Researcher: The target is the resolvase/invertase-type recombinase catalytic domain-containing protein from Carbonactinospora thermoautotrophica.

Target sequence: MPPLVFGYVRASNVVDAATYVDRLQRAAVCEGMVLVDVFVERDSSHTAFFAMLDRLCFDEAEGVLVLAEQHWDDEFRMLAAQFIDDSGAWLYVVREVEHSS

Starting binder: MNVEDLVEIRKEAKRRGLLGTPEGFEFIREKVGAEVYDKALKISKERYPNTRASLAQQQVLMFVNNEVLKE

Predicted starting complex, target first:
Amino acid sequence: MPPLVFGYVRASNVVDAATYVDRLQRAAVCEGMVLVDVFVERDSSHTAFFAMLDRLCFDEAEGVLVLAEQHWDDEFRMLAAQFIDDSGAWLYVVREVEHSS
Amino acid sequence: MNVEDLVEIRKEAKRRGLLGTPEGFEFIREKVGAEVYDKALKISKERYPNTRASLAQQQVLMFVNNEVLKE
Repeated sequence: MPPLVFGYVRASNVVDAATYVDRLQRAAVCEGMVLVDVFVERDSSHTAFFAMLDRLCFDEAEGVLVLAEQHWDDEFRMLAAQFIDDSGAWLYVVREVEHSS
Repeated sequence: MNVEDLVEIRKEAKRRGLLGTPEGFEFIREKVGAEVYDKALKISKERYPNTRASLAQQQVLMFVNNEVLKE
């Protein structure tokens, strides 16, 4: 059974959100995961993040994909990662793949 | 106090087996600082009154970091 995962992105507009969702979907396919839903945070709140945690508490996914370029090296990341881990899920940080030929 | 301190406080409560207990609530509140914690709690309740009880403290800690310590 492939792992079911959520995505979490922060985006201030629909165009950026669509781009970030596409990035997560491609990464999920590449890793053999099923991206079952994406939670988009459109402002400085954390409403979408806690909606995601609520669903993790019901085992609707076993992992969370996030984008490295969304500053998952900052203060928000440390708390968010701890809370995801406490919910019994793992965090996968999708990094930009540089293509060289 | 910074986000690293908040993470360590929660990890310590988890290591002691106190998460989800009244003793753990008080441990975290005392370590964060009652005035800071209670301010964040008020903001959390006002903005997200329907947060599931199992996630309530995590949400308060997020407000400590994002709203109270950032002011």

Modeller: Every structure here, and every gain, loss or unchanged result, is computed rather than measured.

Researcher: Does R52G/L55E in the binder make association with the target less stable?

Modeller: Yes, predicted association becomes less stable. In the starting binder, loop residue Arg52 forms a salt bridge with target Asp54 and lies against Phe58, while Leu55 in helix 4 meets target Leu53 and Asp54. The candidate has no reliable placement. Glycine cannot make that bridge, and glutamate may repel Asp54. The start remains the reference.

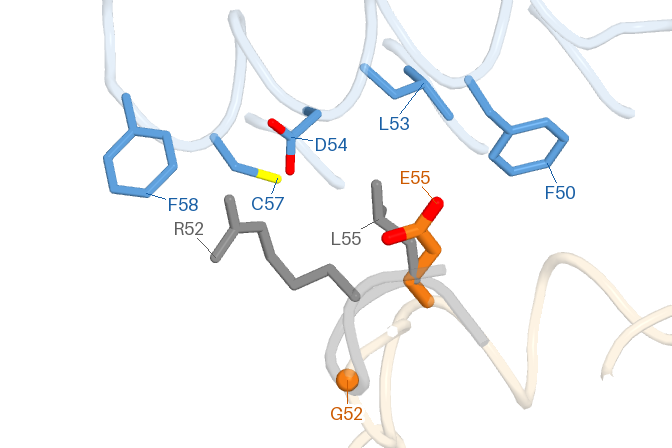
R52G/L55E laid onto the earlier pose near target Leu53, Asp54 and Phe58, with old side chains gray, new ones orange and target residues blue. These views use one predicted model apiece and draw its polar contacts as dashes; the text counts only contacts that most of the models share.

Researcher: Should I expect R10Q/S44A to leave binding intact, or change it?

Modeller: Change it, for the better, according to the prediction. In binder helix 1, Gln10 replaces arginine's salt bridge to target Asp86 with a hydrogen bond, keeps Phe83 and adds Gln82, so the charge seems dispensable. Position 44 in helix 3 has no lasting target contact either way. Neither mutation can be credited alone, and both enter the reference.

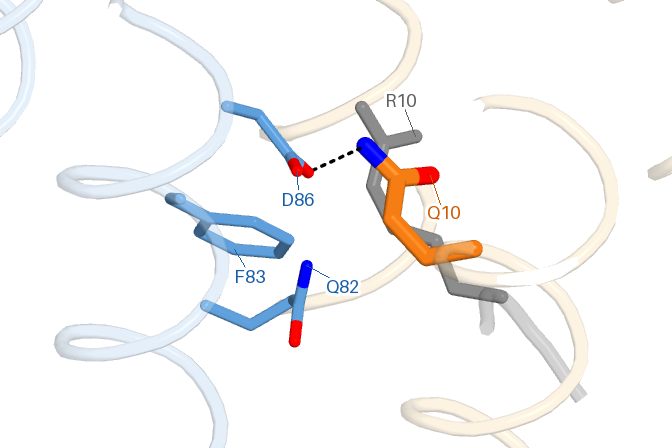
R10Q beside target Gln82, Phe83 and Asp86.

Researcher: Good or bad for binding: R52K/Q59M/N66S?

Modeller: Bad, as modelled. Binder Lys52 keeps the bridge to target Asp54 but loses Phe58, perhaps because it lacks arginine's flat guanidinium group. In helix 4, Met59 still meets target Phe50, and Ser66, like asparagine, only grazes His46. Binder Tyr48 also loses target Phe50, so the cause is uncertain. The reference stands.

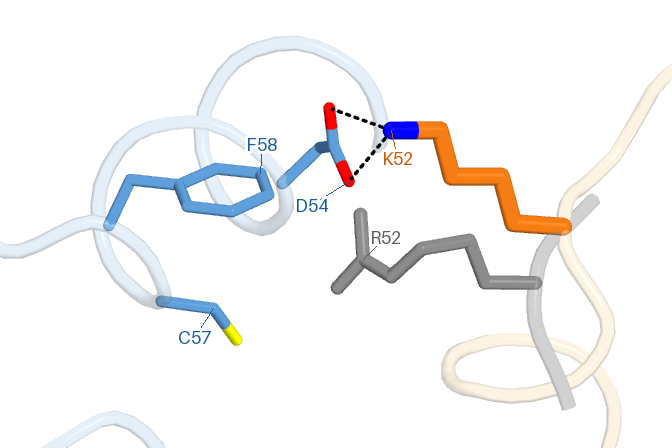
R52K beside target Asp54, Cys57 and Phe58.

Researcher: Predict the consequence of R52F/M62E for target engagement.

Modeller: Probably much weaker engagement, with no dependable pose, so both are dropped. In the reference, Met62 of helix 4 sits among target Phe49, Phe50, Phe76, Leu79 and Phe83. Burying glutamate's charge there is likely costly, and binder Phe52 cannot form a salt bridge with target Asp54.

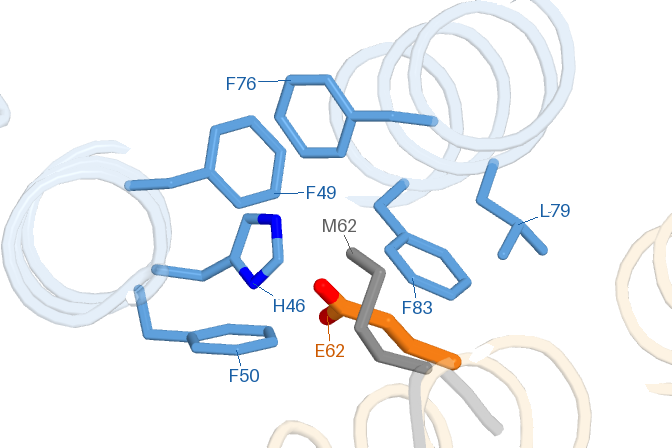
M62E laid onto the earlier pose among target Phe49, Phe50, Phe76, Leu79 and Phe83.

Researcher: Does K14R/S54P/N66L reduce how well the binder holds onto the target?

Modeller: No, the predicted hold becomes firmer. Arg14 in binder helix 1 keeps lysine's salt bridges to target Asp85 and Asp86. Binder Pro54 has no persistent target contact, like serine, but starts helix 4, where proline often fits well. Leu66 settles against target Glu75 and Phe76, whereas asparagine only brushed His46. That nonpolar packing may help, though it is not isolated. This candidate becomes the reference.

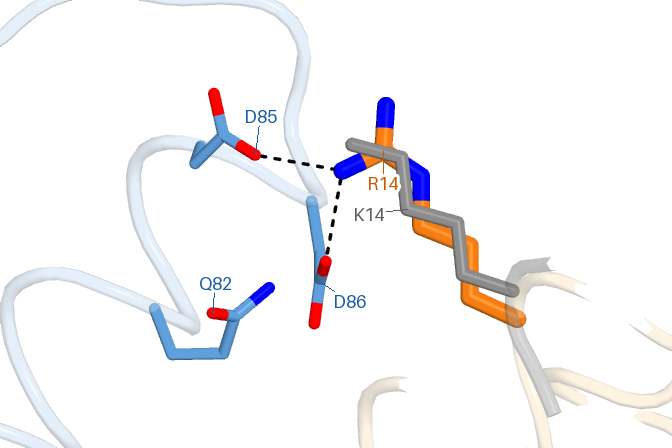
K14R beside target Gln82, Asp85 and Asp86.

Researcher: Does T51I make the association less stable?

Modeller: No, computed association becomes far more stable, and the mutation is kept. Binder loop residue Thr51 had no sustained contact, but isoleucine rests against target Phe50 and Asp54. The pose shifts: binder Tyr48 regains target Phe50 and the Arg52 backbone hydrogen-bonds to target Asp54, while helix 1 gives up some packing. The larger, nonpolar side chain plausibly seats the loop on the aromatic patch.

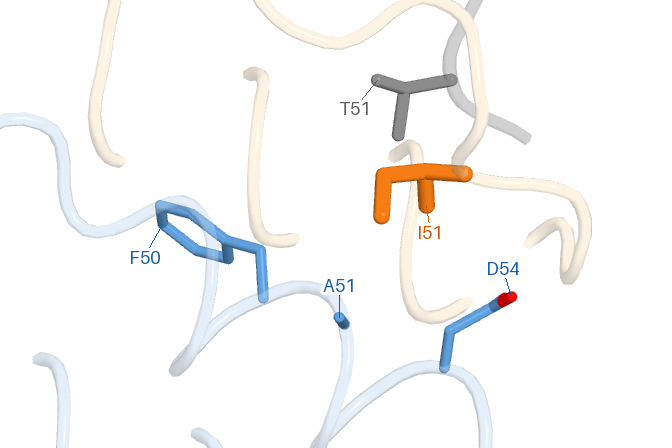
T51I beside target Phe50, Ala51 and Asp54.

Researcher: Should I expect N50S/F63Y to leave binding intact, or change it?

Modeller: Change it, much for the worse, in a prediction that yields no trustworthy pose. Binder loop residue Asn50 only skims target Asp54, but Phe63 in helix 4 nestles against target His46, Phe50 and Phe76. Tyrosine's hydroxyl may be crowded or lack a partner there, or serine may alter the loop. Neither is kept.

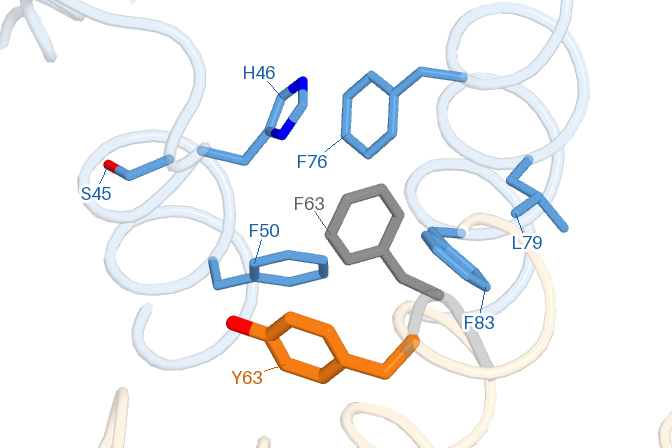
F63Y laid onto the earlier pose near target His46, Phe50 and Phe76.

Researcher: Good or bad for binding: Q10L/V36I/L61F?

Modeller: Very bad, by prediction, so the reference is unchanged. Binder Leu10 loses glutamine's hydrogen bond to target Asp86, keeps Gln82 and adds Phe83. Positions 36 in helix 3 and 61 in helix 4 make no regular target contact before or after. Binder Tyr48 loses its hydrogen bond to the target Ser45 backbone, and Leu66 loses target Leu79. These changes don't single out a cause.

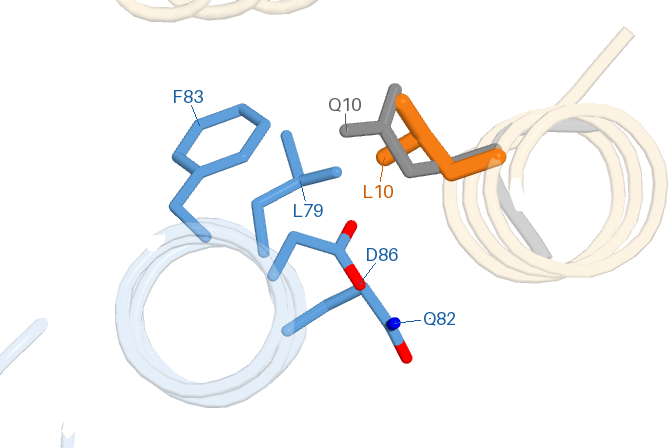
Q10L beside target Gln82, Phe83 and Asp86.

Researcher: Predict the consequence of Y48D/A53L for engagement.

Modeller: Probably far weaker engagement, with no credible placement. In the reference's loop, Tyr48 covers target Thr47 and Phe50, while Ala53 fits against target Cys57 and Phe58 and hydrogen-bonds to Asp54 through its backbone. Aspartate removes the aromatic surface, and leucine may be too bulky for such a close approach. Both are discarded.

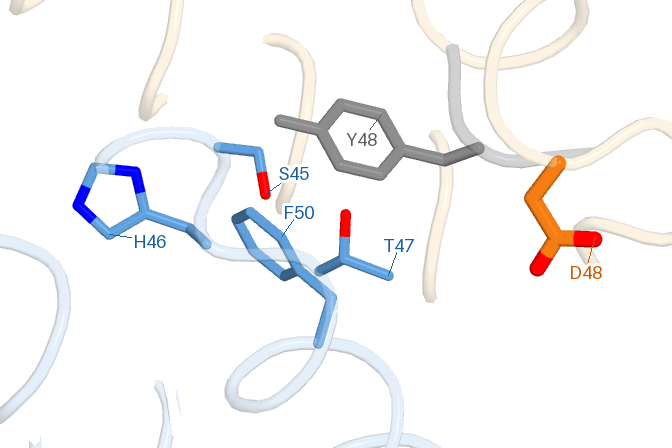
Y48D laid onto the earlier pose near target Ser45, Thr47 and Phe50.

Researcher: Does E4L/L19I/F63L reduce the binder's hold?

Modeller: Yes, the modelled hold is greatly reduced. Leu4 in binder helix 1 meets target Met78 as glutamate did, but Ile19, in a loop, scarcely reaches target Asp86, which leucine lay against. Leu63 keeps target His46 and Phe50 but loses Phe76, suggesting that it fills this site less well than phenylalanine. None carries forward.

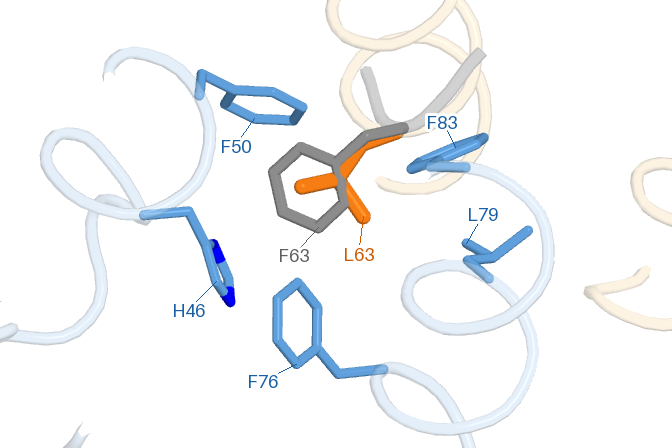
F63L beside target His46, Phe50 and Phe76.

Researcher: Does V36I alone make the association less stable?

Modeller: Yes, far less stable in the prediction, so valine stays. Neither side chain has a lasting target contact. Binder Val7 loses target Met78, and Tyr48 again loses its bond to target Ser45, but the contacts don't explain so large a drop. The extra bulk might disturb the binder's own packing, and could account for the result with Q10L/V36I/L61F.

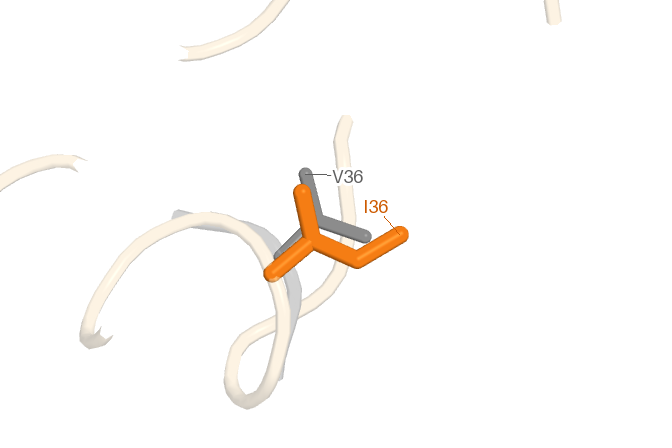
V36I, with no target residue near enough to draw.

Researcher: Should I expect Q10L/Q58M to leave binding intact, or change it?

Modeller: Change it, for the better, as computed. Binder Leu10 again trades the hydrogen bond to target Asp86 for packing against Phe83, and binder Phe63 also reaches that ring. Position 58 in helix 4 has no consistent target contact before or after. Leucine evidently can suit position 10, though Met58 may share the credit. This is the new reference.

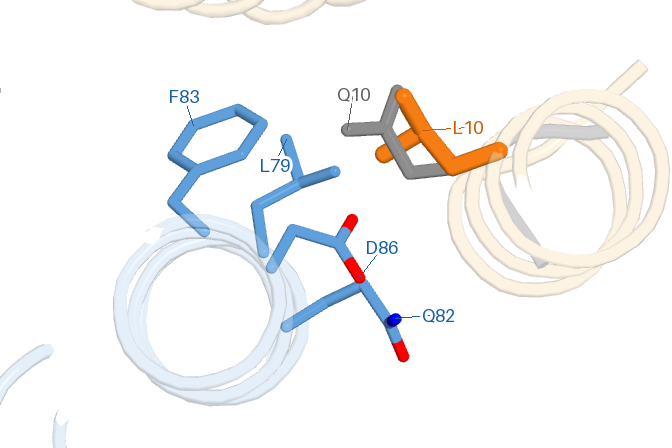
Q10L near target Leu79, Gln82, Phe83 and Asp86.

Researcher: Good or bad for binding: I51R/A56H?

Modeller: Predicted to be very bad. Binder Ile51 lay against target Phe50 and Asp54, and Ala56 in helix 4 against Asp54. The candidate adopts a different pose in which neither replacement keeps a stable contact. Larger, polar side chains probably fit this snug surface poorly. The reference stays.

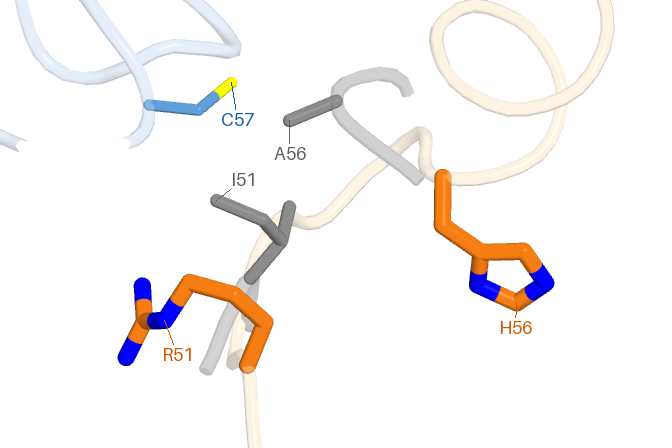
I51R/A56H near target Cys57, with the old binder laid onto the new pose.

Researcher: Predict the consequence of K11A/A56I for engagement.

Modeller: Probably much weaker engagement, with no convincing pose, so neither is retained. Alanine removes the long side chain that binder Lys11 extends from helix 1 to target Gln82. Branched Ile56 may need more room beside target Asp54 than alanine does.

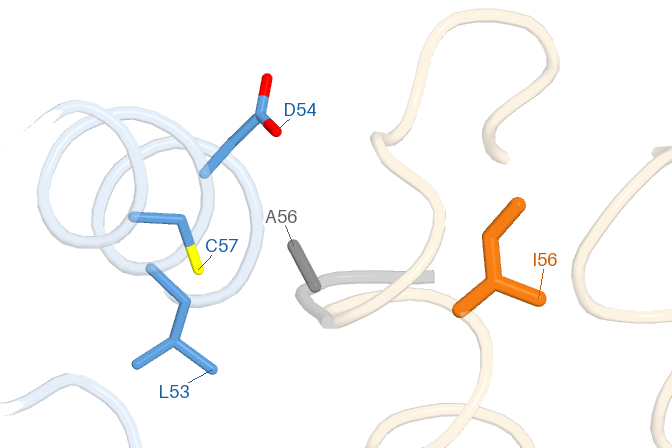
A56I laid onto the earlier pose near target Leu53, Asp54 and Cys57.

Researcher: Does L55A/A56I reduce the binder's hold?

Modeller: Yes, the expected hold falls sharply. Binder Ala55 loses leucine's contact with target Cys57. Ile56 spreads across target Leu53, Asp54 and Cys57, but binder Gln59 loses target Leu53 and its hydrogen bond to Ser87. Isoleucine may be gaining contacts by displacing its neighbours. The reference is unchanged.

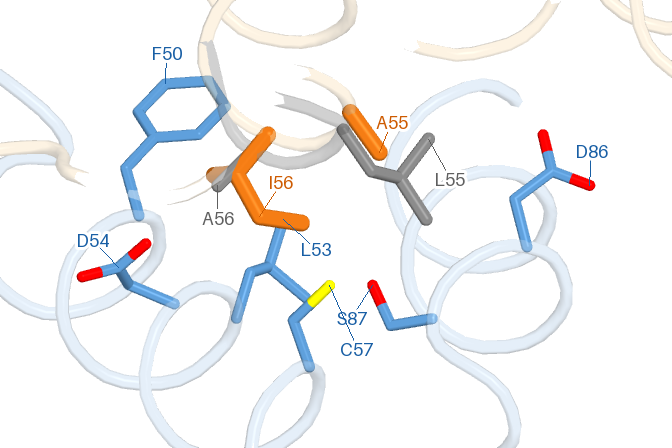
L55A/A56I near target Leu53, Asp54, Cys57 and Ser87.

Researcher: Does R14K/L55D make the association less stable?

Modeller: Yes, predicted association is far less stable, without a reliable pose. Binder Arg14 bridges target Asp85 and Asp86, but lysine did so in earlier designs. I therefore suspect binder Asp55 more: it replaces leucine's packing against target Cys57 with a negative charge near target Asp54. Both are dropped.

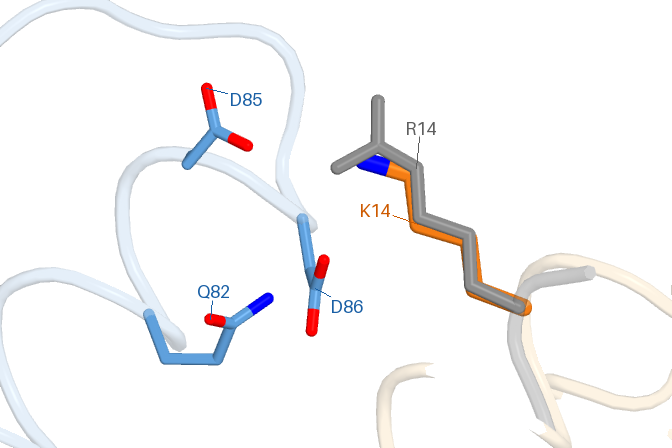
R14K laid onto the earlier pose beside target Asp85 and Asp86.

Researcher: Should I expect N50Y to leave binding intact, or change it?

Modeller: Change it, much for the worse, with no dependable predicted pose. Binder Asn50 hardly reaches target Asp54, so its contacts offer little explanation. Since serine here also appeared in a poorly placed candidate, asparagine may help shape the loop. It stays.

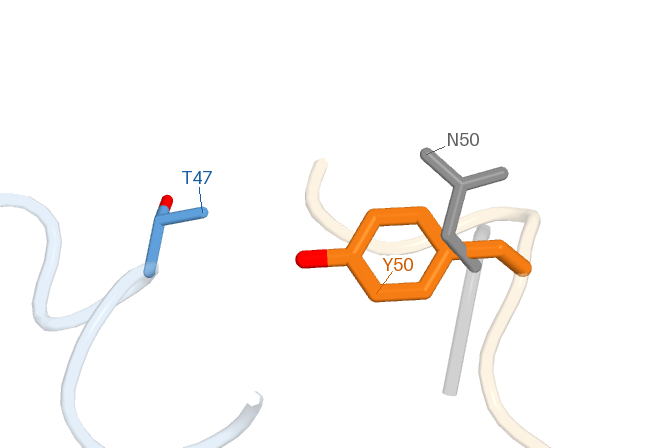
N50Y laid onto the earlier pose near target Thr47.

Researcher: Which design comes out best?

Modeller: The Q10L/Q58M candidate, predicted to bind far better than the start, with a confidently modelled interface. Overall it carries R10L/K14R/S44A/T51I/S54P/Q58M/N66L.

Final binder: MNVEDLVEILKEARRRGLLGTPEGFEFIREKVGAEVYDKALKIAKERYPNIRAPLAQMQVLMFVNLEVLKE

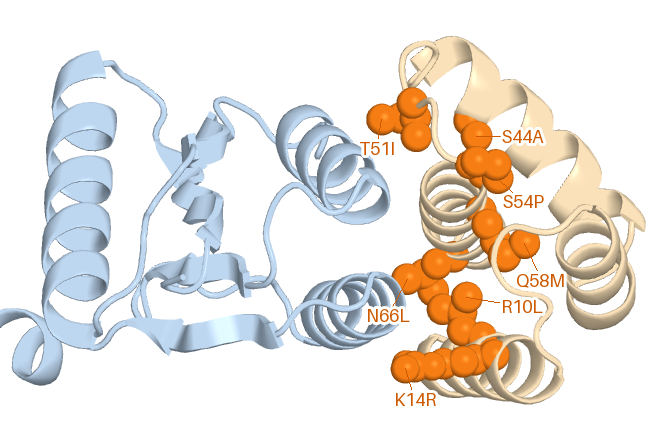
The final complex, target pale blue and binder pale orange, with side chains that differ from the start as orange spheres.

Researcher: What does this target want from a binder?

Modeller: The predictions favor nonpolar cover for target Phe50, Phe76, Leu79 and Phe83, supplied by binder Leu10, Tyr48, Ile51, Met62, Phe63 and Leu66. Ile51 is the only gain shown by a single mutation. At the edges they favor positive charge, with binder Arg14 facing target Asp85 and Asp86, and Arg52 facing target Asp54 and Phe58. Binder Gln59 adds hydrogen bonds to target Ser87 and the Phe83 backbone.

Around target Asp54 and Cys57, they favor keeping binder Ala53 and Ala56 small and Leu55 nonpolar. They disfavor acidic side chains at binder positions 48, 55 and 62, and replacing Phe63, although that evidence comes from combined mutations. They also favor keeping binder Val36 and Asn50, where a single mutation is predicted to cost heavily despite little or no target contact.